The target was a DUF2691 family protein from Planococcus, possibly a single domain of it: MYKGISFELPNGYGSYLKDIFQPINVLDFDWDITNIEAYASSDSSHVNDLFPPNKEHIQGSKLQEIIETKQAYLIFVELRAFQGPITSHPKTYKEFMASDCQLILLLADSIYTTIYCKDQQMLHSLYENARNLGFQKLVYLSEQNDSRNRLSVW

Its site combined strands bearing aromatic and aliphatic side chains with neighboring, more polar loops. The binder was a nanobody that started from this sequence: QLQLQESGPGLVKPSETLSLTCTVSGGYIGTRVFYWGWIRQPPGKGLEWIGHINIFGDANYNPSLENRVTISVDTSKNQFSLKLSSVTAADTAVYYCARLILFPGLPGTLKESYRGQGTLVTVSS

In silico complex, binder last:
Amino acid sequence: MYKGISFELPNGYGSYLKDIFQPINVLDFDWDITNIEAYASSDSSHVNDLFPPNKEHIQGSKLQEIIETKQAYLIFVELRAFQGPITSHPKTYKEFMASDCQLILLLADSIYTTIYCKDQQMLHSLYENARNLGFQKLVYLSEQNDSRNRLSVW
Amino acid sequence: QLQLQESGPGLVKPSETLSLTCTVSGGYIGTRVFYWGWIRQPPGKGLEWIGHINIFGDANYNPSLENRVTISVDTSKNQFSLKLSSVTAADTAVYYCARLILFPGLPGTLKESYRGQGTLVTVSS
Repeated sequence: MYKGISFELPNGYGSYLKDIFQPINVLDFDWDITNIEAYASSDSSHVNDLFPPNKEHIQGSKLQEIIETKQAYLIFVELRAFQGPITSHPKTYKEFMASDCQLILLLADSIYTTIYCKDQQMLHSLYENARNLGFQKLVYLSEQNDSRNRLSVW
Repeated sequence: QLQLQESGPGLVKPSETLSLTCTVSGGYIGTRVFYWGWIRQPPGKGLEWIGHINIFGDANYNPSLENRVTISVDTSKNQFSLKLSSVTAADTAVYYCARLILFPGLPGTLKESYRGQGTLVTVSS
């Protein structure tokens, strides 16, 4: 039984959320986007917030639009996926497991990426996708190697 | 939310060193992707970039000031500082500290993500 995966992204501008989520259907979820710092550029050399700055939740269709149509510099990302109404904001692994949240992505310092996921088939697909993309330091997380309690990028 | 607060003397005598500290709250200064910088606005003039530094000590300074300026970071206090030596009346300005982002792959693109409220420093006898 695995809790999640971790890996390192290049510190760069790109489509990494699209790459990471390729094996899952983001449309199956509503997404908590609280506590994100990520920036997109435009054709006119302006850069803007990647996610809507005054929203805590977005539908999967909006997330798909963002990750498929924009390149970005991701600095801090917390994404929490729910199949039903968003009624919680789990901040610890214990809270995550007790909640209706199905998946949490944590990305810190543009590099350090962790995904916690309850569905083991989905988790294996995320692992294999990350391996095929060549992300560095890819490992499964288990009770044996992951003592992290706080699920926050800060 | 991240907040930046300048502190230091509001009056500095000519030929002395201007010394300011920026205290960062609501976030950790030791994050490797950010630059921490100083900007000033002399009376009746536009904003002038002074310089910036990251937590690894990689500093860049405005060439017009580089012989007189030092910026440093103290991660244990969550602070960074400015020292500007041999000041004259021309150094009278409102001084701001800021968090800056340098976008990898977009050369020359430097975005100010947070700025302090500013502190007036007057250089006068």

Residues are numbered sequentially along each chain, not by an antibody scheme. Initially, the binder's CDR1 lay against target Ile75, Phe76 and Asp109, while CDR3 covered target Tyr13, Tyr39, Val47 and Tyr73 and formed a salt bridge with Glu37. All structures and outcomes here were predicted by computation, and none was measured in the laboratory. Each variant was made from, and compared with, the best design so far, called the reference.

The first variant put tyrosine in place of Phe56, glycine in place of Pro107 and tyrosine in place of Lys111, and predicted binding was essentially unchanged. Positions 56 and 107 had no consistent target contact before or after. The tyrosine at 111 rested on target Tyr39 and Val47 as the lysine had, suggesting that either could cover this patch. The starting design remained the reference.

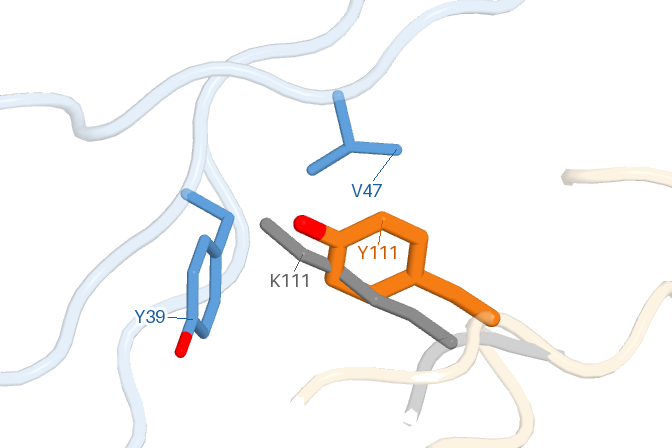
Tyrosine (orange) in place of Lys111 (gray), with target Tyr39 and Val47 in blue. These views use one predicted model apiece and draw its polar contacts as dashes; the discussion ignores those that don't recur across predictions.

Asparagine in place of Val33, tryptophan in place of Ile101 and tyrosine in place of Leu106 were together computed to be strongly unfavorable. Val33 had touched target Asp109, Leu106 had met target Tyr13, and Ile101 had sat among target Tyr39, Tyr73 and Ile75. Tryptophan may have been too bulky there, but the variant could not be placed reliably and no edit could be singled out.

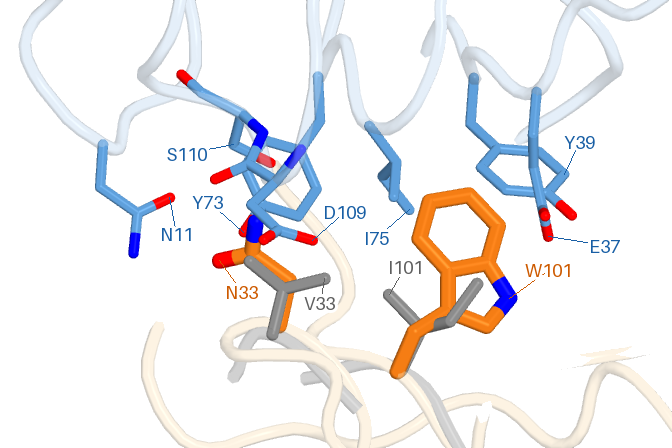
Tryptophan in place of Ile101 and asparagine in place of Val33, overlaid on the reference pose near target Tyr39, Tyr73, Ile75 and Asp109.

Histidine in place of Thr31, in CDR1, was computed to be neutral and was not kept. Like threonine, it touched target Phe76, and it also packed against and hydrogen-bonded to target Asp109. The extra bond may only have repaid the cost of removing water from these polar groups.

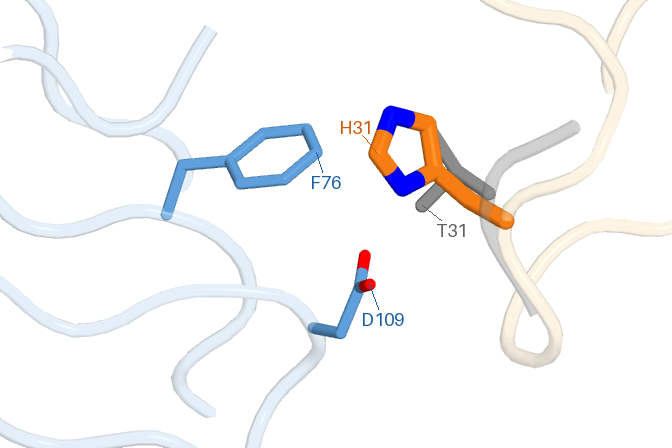
Histidine in place of Thr31, beside target Phe76 and Asp109.

Threonine in place of the neighboring Arg32 was predicted to weaken binding. Arginine had lain against target Asp109 and hydrogen-bonded to target Tyr112, whereas the variant's position on the target was uncertain. A short, uncharged side chain probably could not replace arginine's reach and positive charge beside this acidic residue.

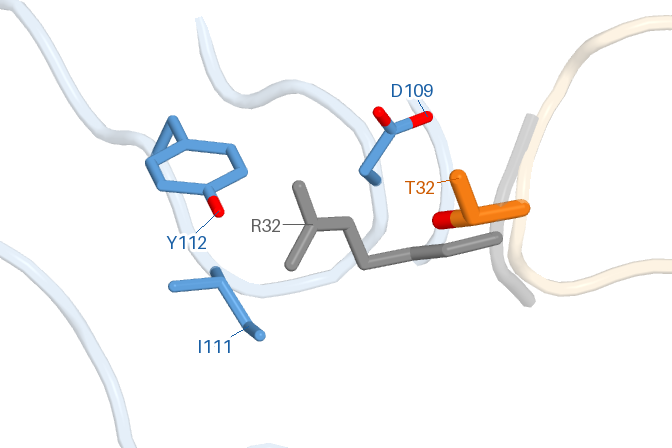
Threonine in place of Arg32, with target Asp109, Ile111 and Tyr112.

In CDR3, threonine in place of Ser113 was predicted to strengthen binding. Serine had only grazed target Glu37 and Tyr39, while threonine packed against Tyr39 and Val47, plausibly because its extra methyl group suited that nonpolar patch. Elsewhere, binder Phe103 gained contact with target Ala40 and Ser41, and binder Lys111 gained a hydrogen bond to the backbone of target Ser44, although binder Ile101 left target Tyr73. This variant became the reference.

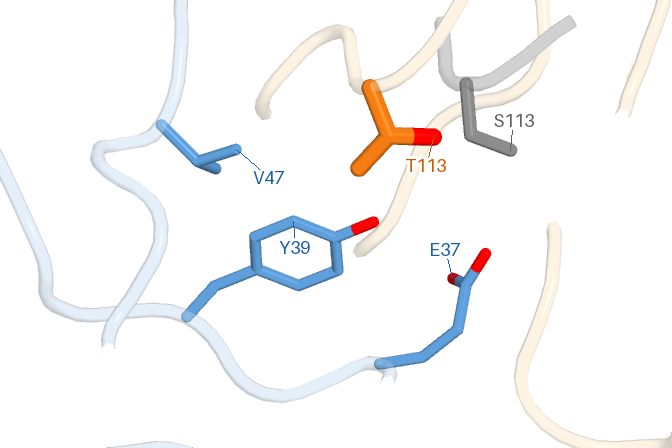
Threonine in place of Ser113, near target Glu37, Tyr39 and Val47.

The next variant combined tyrosine in place of Lys111, aspartate in place of Glu112 and proline in place of Thr113, and was computed to be unfavorable. Tyrosine touched target Tyr39 and Val47 but lacked lysine's hydrogen bonds to the backbone of target Ser42 and Ser44. Glu112 had bonded to target His46 and, backbone to backbone, to Ser45, while aspartate made no lasting contact. Proline kept target Tyr39 but lost Val47. A looser hold on the target's serine-rich loop was a plausible cause.

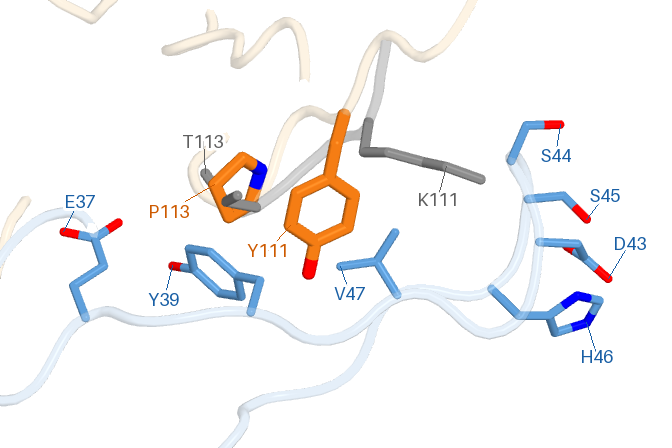
Tyrosine in place of Lys111 and proline in place of Thr113, with target Tyr39 and Asp43 through Val47.

Lysine in place of Asn60, arginine in place of Lys111 and proline in place of Thr113 were jointly predicted to diminish binding. Position 60, in CDR2, had no stable contact in either form. Arginine merely brushed target Tyr39 and Val47 without reproducing lysine's hydrogen bonds, and proline lost threonine's packing. Proline restricts the backbone and may have contributed in both variants that carried it, though it was never tried alone.

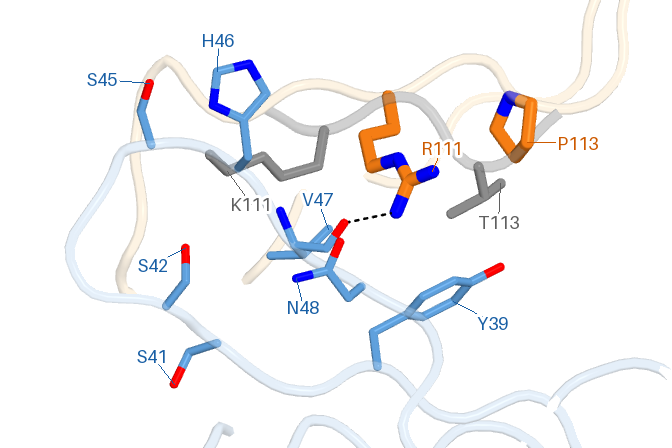
Arginine in place of Lys111 and proline in place of Thr113, near target Tyr39, Ser42, Ser45 and Val47.

Glutamate in place of Leu102, also in CDR3, was computed to be unfavorable. Leucine had only skimmed target Tyr73, and glutamate found no regular partner, so direct contacts explained little. Binder Phe103 lost target Ala40 and Ser41, however, and binder Lys111 lost its packing on target Ser45, suggesting that the new charge disturbed the loop.

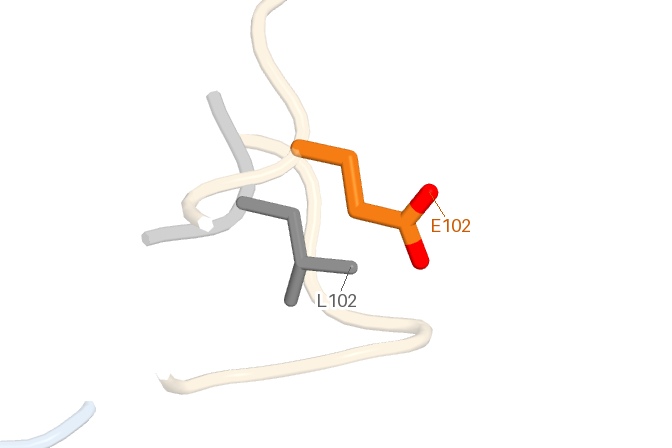
Glutamate in place of Leu102, with no target residue near enough to be drawn.

With leucine in place of Pro104, binding was predicted to weaken sharply. Proline had fitted against target Asn11, Gly12 and Tyr73, and no dependable binding arrangement emerged for the variant. The compact proline ring may have held CDR3 in a shape that the larger, more flexible leucine could not maintain.

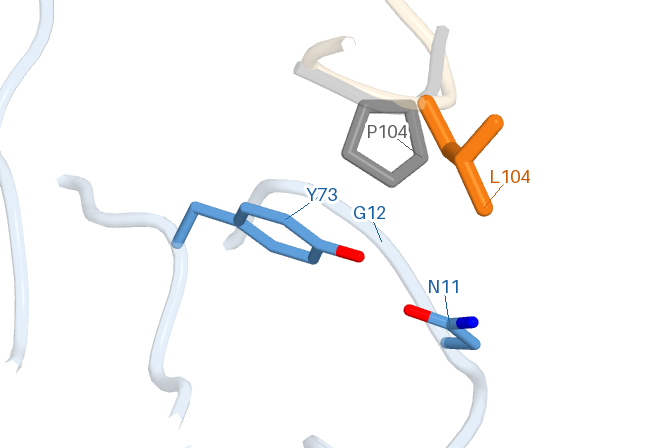
Leucine in place of Pro104, beside target Asn11, Gly12 and Tyr73.

Another variant carried valine in place of Ile101, glutamate in place of Thr113 and histidine in place of Tyr114, and was predicted to diminish binding greatly. Ile101 and Thr113 had shared target Tyr39 and Val47, with Ile101 also reaching target Ile75, while Tyr114 had lightly touched target Glu37 and Tyr39. The new contacts could not be assigned with confidence. Reduced nonpolar coverage and a negative charge near target Glu37 were both possible causes.

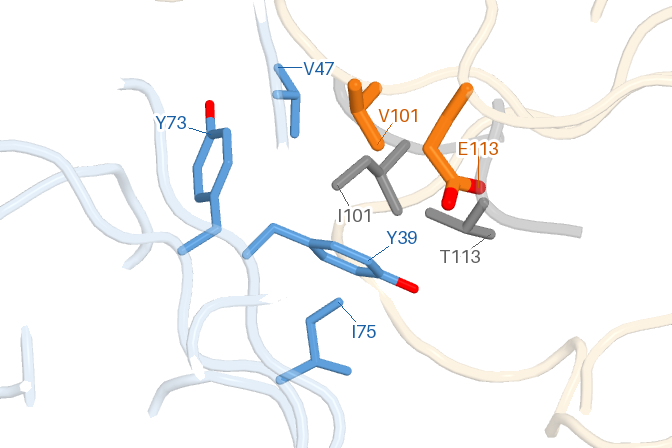
Valine in place of Ile101 and glutamate in place of Thr113, with target Tyr39, Val47, Tyr73 and Ile75.

Methionine in place of Tyr114 was predicted to weaken binding. The tyrosine's marginal contacts with target Glu37 and Tyr39 disappeared, and binder Pro104 lost target Asn11. These small changes did not clearly explain the result, although the aromatic ring may have supported the base of CDR3.

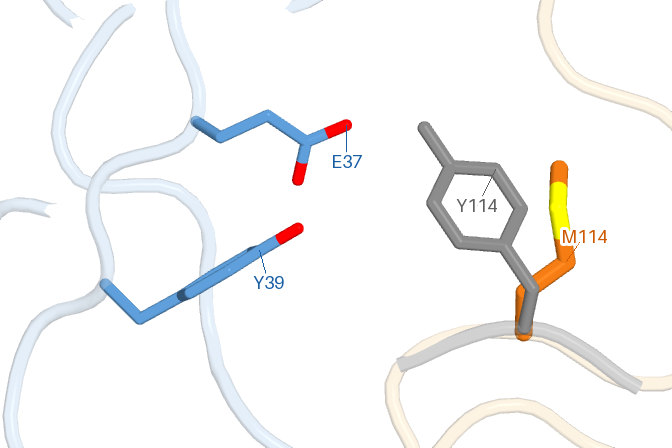
Methionine in place of Tyr114, near target Glu37 and Tyr39.

The combination of threonine in place of Pro104, asparagine in place of Leu110 and tryptophan in place of Lys111 was computed to be highly unfavorable. It removed the proline beside target Asn11, Gly12 and Tyr73, a leucine that grazed target Ser45, and the lysine that bonded to the target backbone. The resulting complex was too uncertain to interpret. Losing proline could have been enough, given the result with leucine at 104, but the other edits may have contributed.

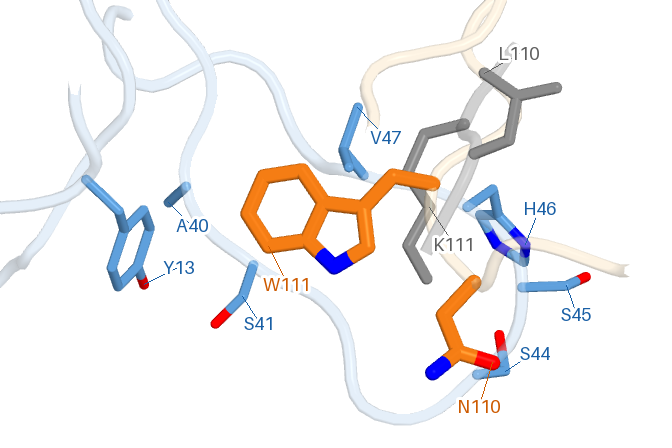
Tryptophan in place of Lys111 and asparagine in place of Leu110, with target Tyr13 and Ser44 through Val47.

Tyrosine in place of Phe34, histidine in place of Phe103 and valine in place of Tyr114 were together predicted to weaken binding severely. Phe34 had covered target Ile75 and Phe76, Phe103 had spanned target Tyr13, Tyr39, Ala40, Ser41, Val47 and Tyr73, and Tyr114 had sat at the interface's edge. The variant had no reliable placement. More polar rings may have suited those surfaces poorly, but their effect could not be separated from the loss of Tyr114.

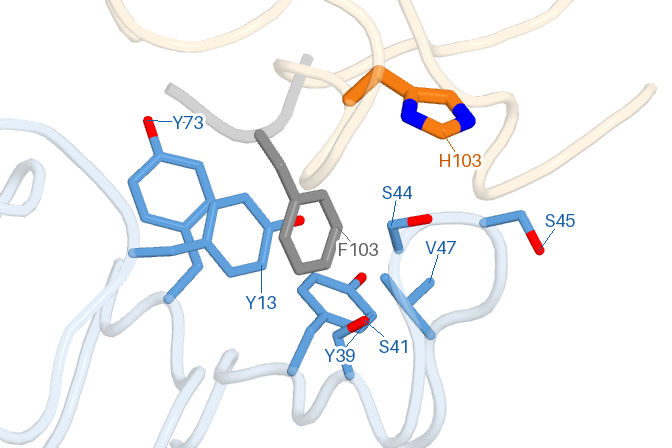
Histidine in place of Phe103, among target Tyr13, Tyr39, Val47 and Tyr73.

Tyrosine in place of Lys111, this time alone, left predicted binding about the same, and the reference stood. The ring lay along target Ser44 through Val47, apparently offsetting the loss of lysine's hydrogen bonds and of binder Glu112's packing on target His46. This suggested that the earlier variant with Tyr111, Asp112 and Pro113 had suffered from the latter two edits or from the combination.

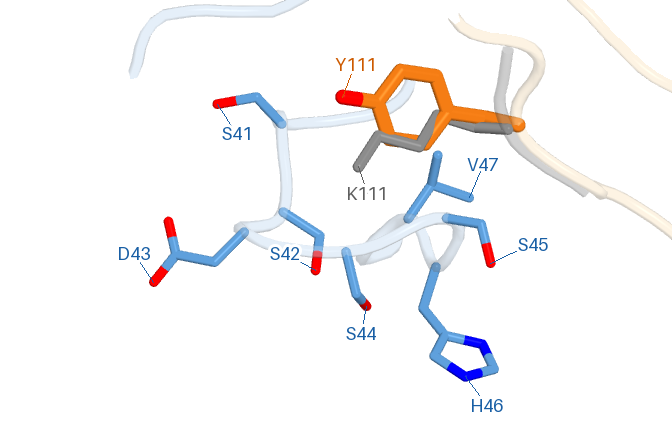
Tyrosine in place of Lys111, alongside target Ser41 through Val47.

Asparagine in place of Phe34, alanine in place of Phe103 and valine in place of Thr113 were together predicted to boost binding greatly, and this variant became the reference. The nanobody shifted on the target. Position 34 left target Ile75 and Phe76 to pack against and hydrogen-bond with target Tyr73. Alanine retained only a faint touch on target Tyr13 from phenylalanine's broad footprint, while valine kept target Tyr39 and Val47.

Binder Pro104 moved from target Asn11, Gly12 and Tyr73 onto Tyr13, Ser41, Ser44 and Val47, taking over much of the vacated surface. Binder Gln1, Tyr28 and Thr31 gained target Pro53, Trp154 and Ile75, respectively. Removing two large rings may have allowed a better overall fit, but none of these edits was tested alone.

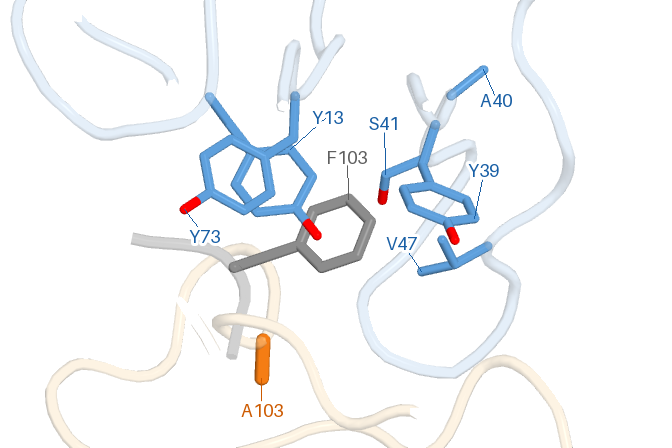
Alanine in place of Phe103, among target Tyr13, Tyr39, Val47 and Tyr73.

That variant was the best overall, differing from the start by Asn34, Ala103 and Val113: QLQLQESGPGLVKPSETLSLTCTVSGGYIGTRVNYWGWIRQPPGKGLEWIGHINIFGDANYNPSLENRVTISVDTSKNQFSLKLSSVTAADTAVYYCARLILAPGLPGTLKEVYRGQGTLVTVSS

It was predicted to bind far more strongly than the starting design, although its interface was modelled with only moderate confidence.

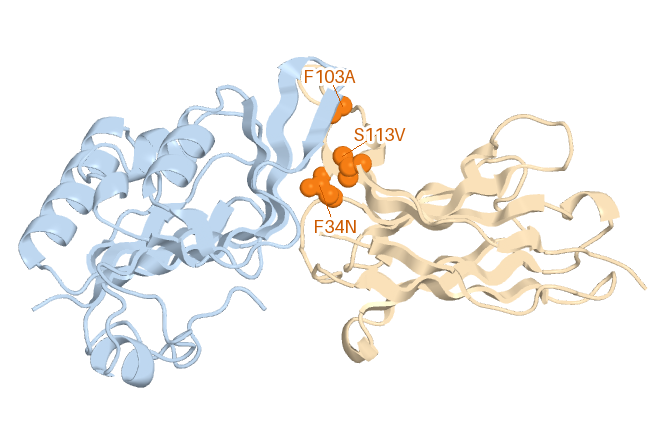
The final complex, with the target pale blue, the binder pale orange and side chains that differ from the start as orange spheres.

Overall, the predictions favored a binder that covered the target's Tyr13, Tyr39, Val47 and Tyr73 with compact, nonpolar CDR3 residues: isoleucine at 101, leucine at 102, proline at 104 and a branched side chain at 113, where threonine surpassed serine and valine featured in the best design. Around this core, binder Arg32 and Arg99 formed salt bridges with target Asp109 and Glu37, binder Tyr114 touched target Tyr39 and hydrogen-bonded to Asp49, and binder Tyr28 and Thr31 covered target Phe76. Small residues at 34 and 103, a hydrogen-bonding asparagine and an alanine, were favored as a set with Val113. In the earlier pose, position 31 tolerated histidine and position 111 tolerated tyrosine.

The predictions argued against the replacements tried for binder Arg32, Pro104 and Tyr114, and against a negative charge at 102. Less certainly, because these edits came only in combinations, they also disfavored tryptophan or valine at 101 and proline or glutamate at 113.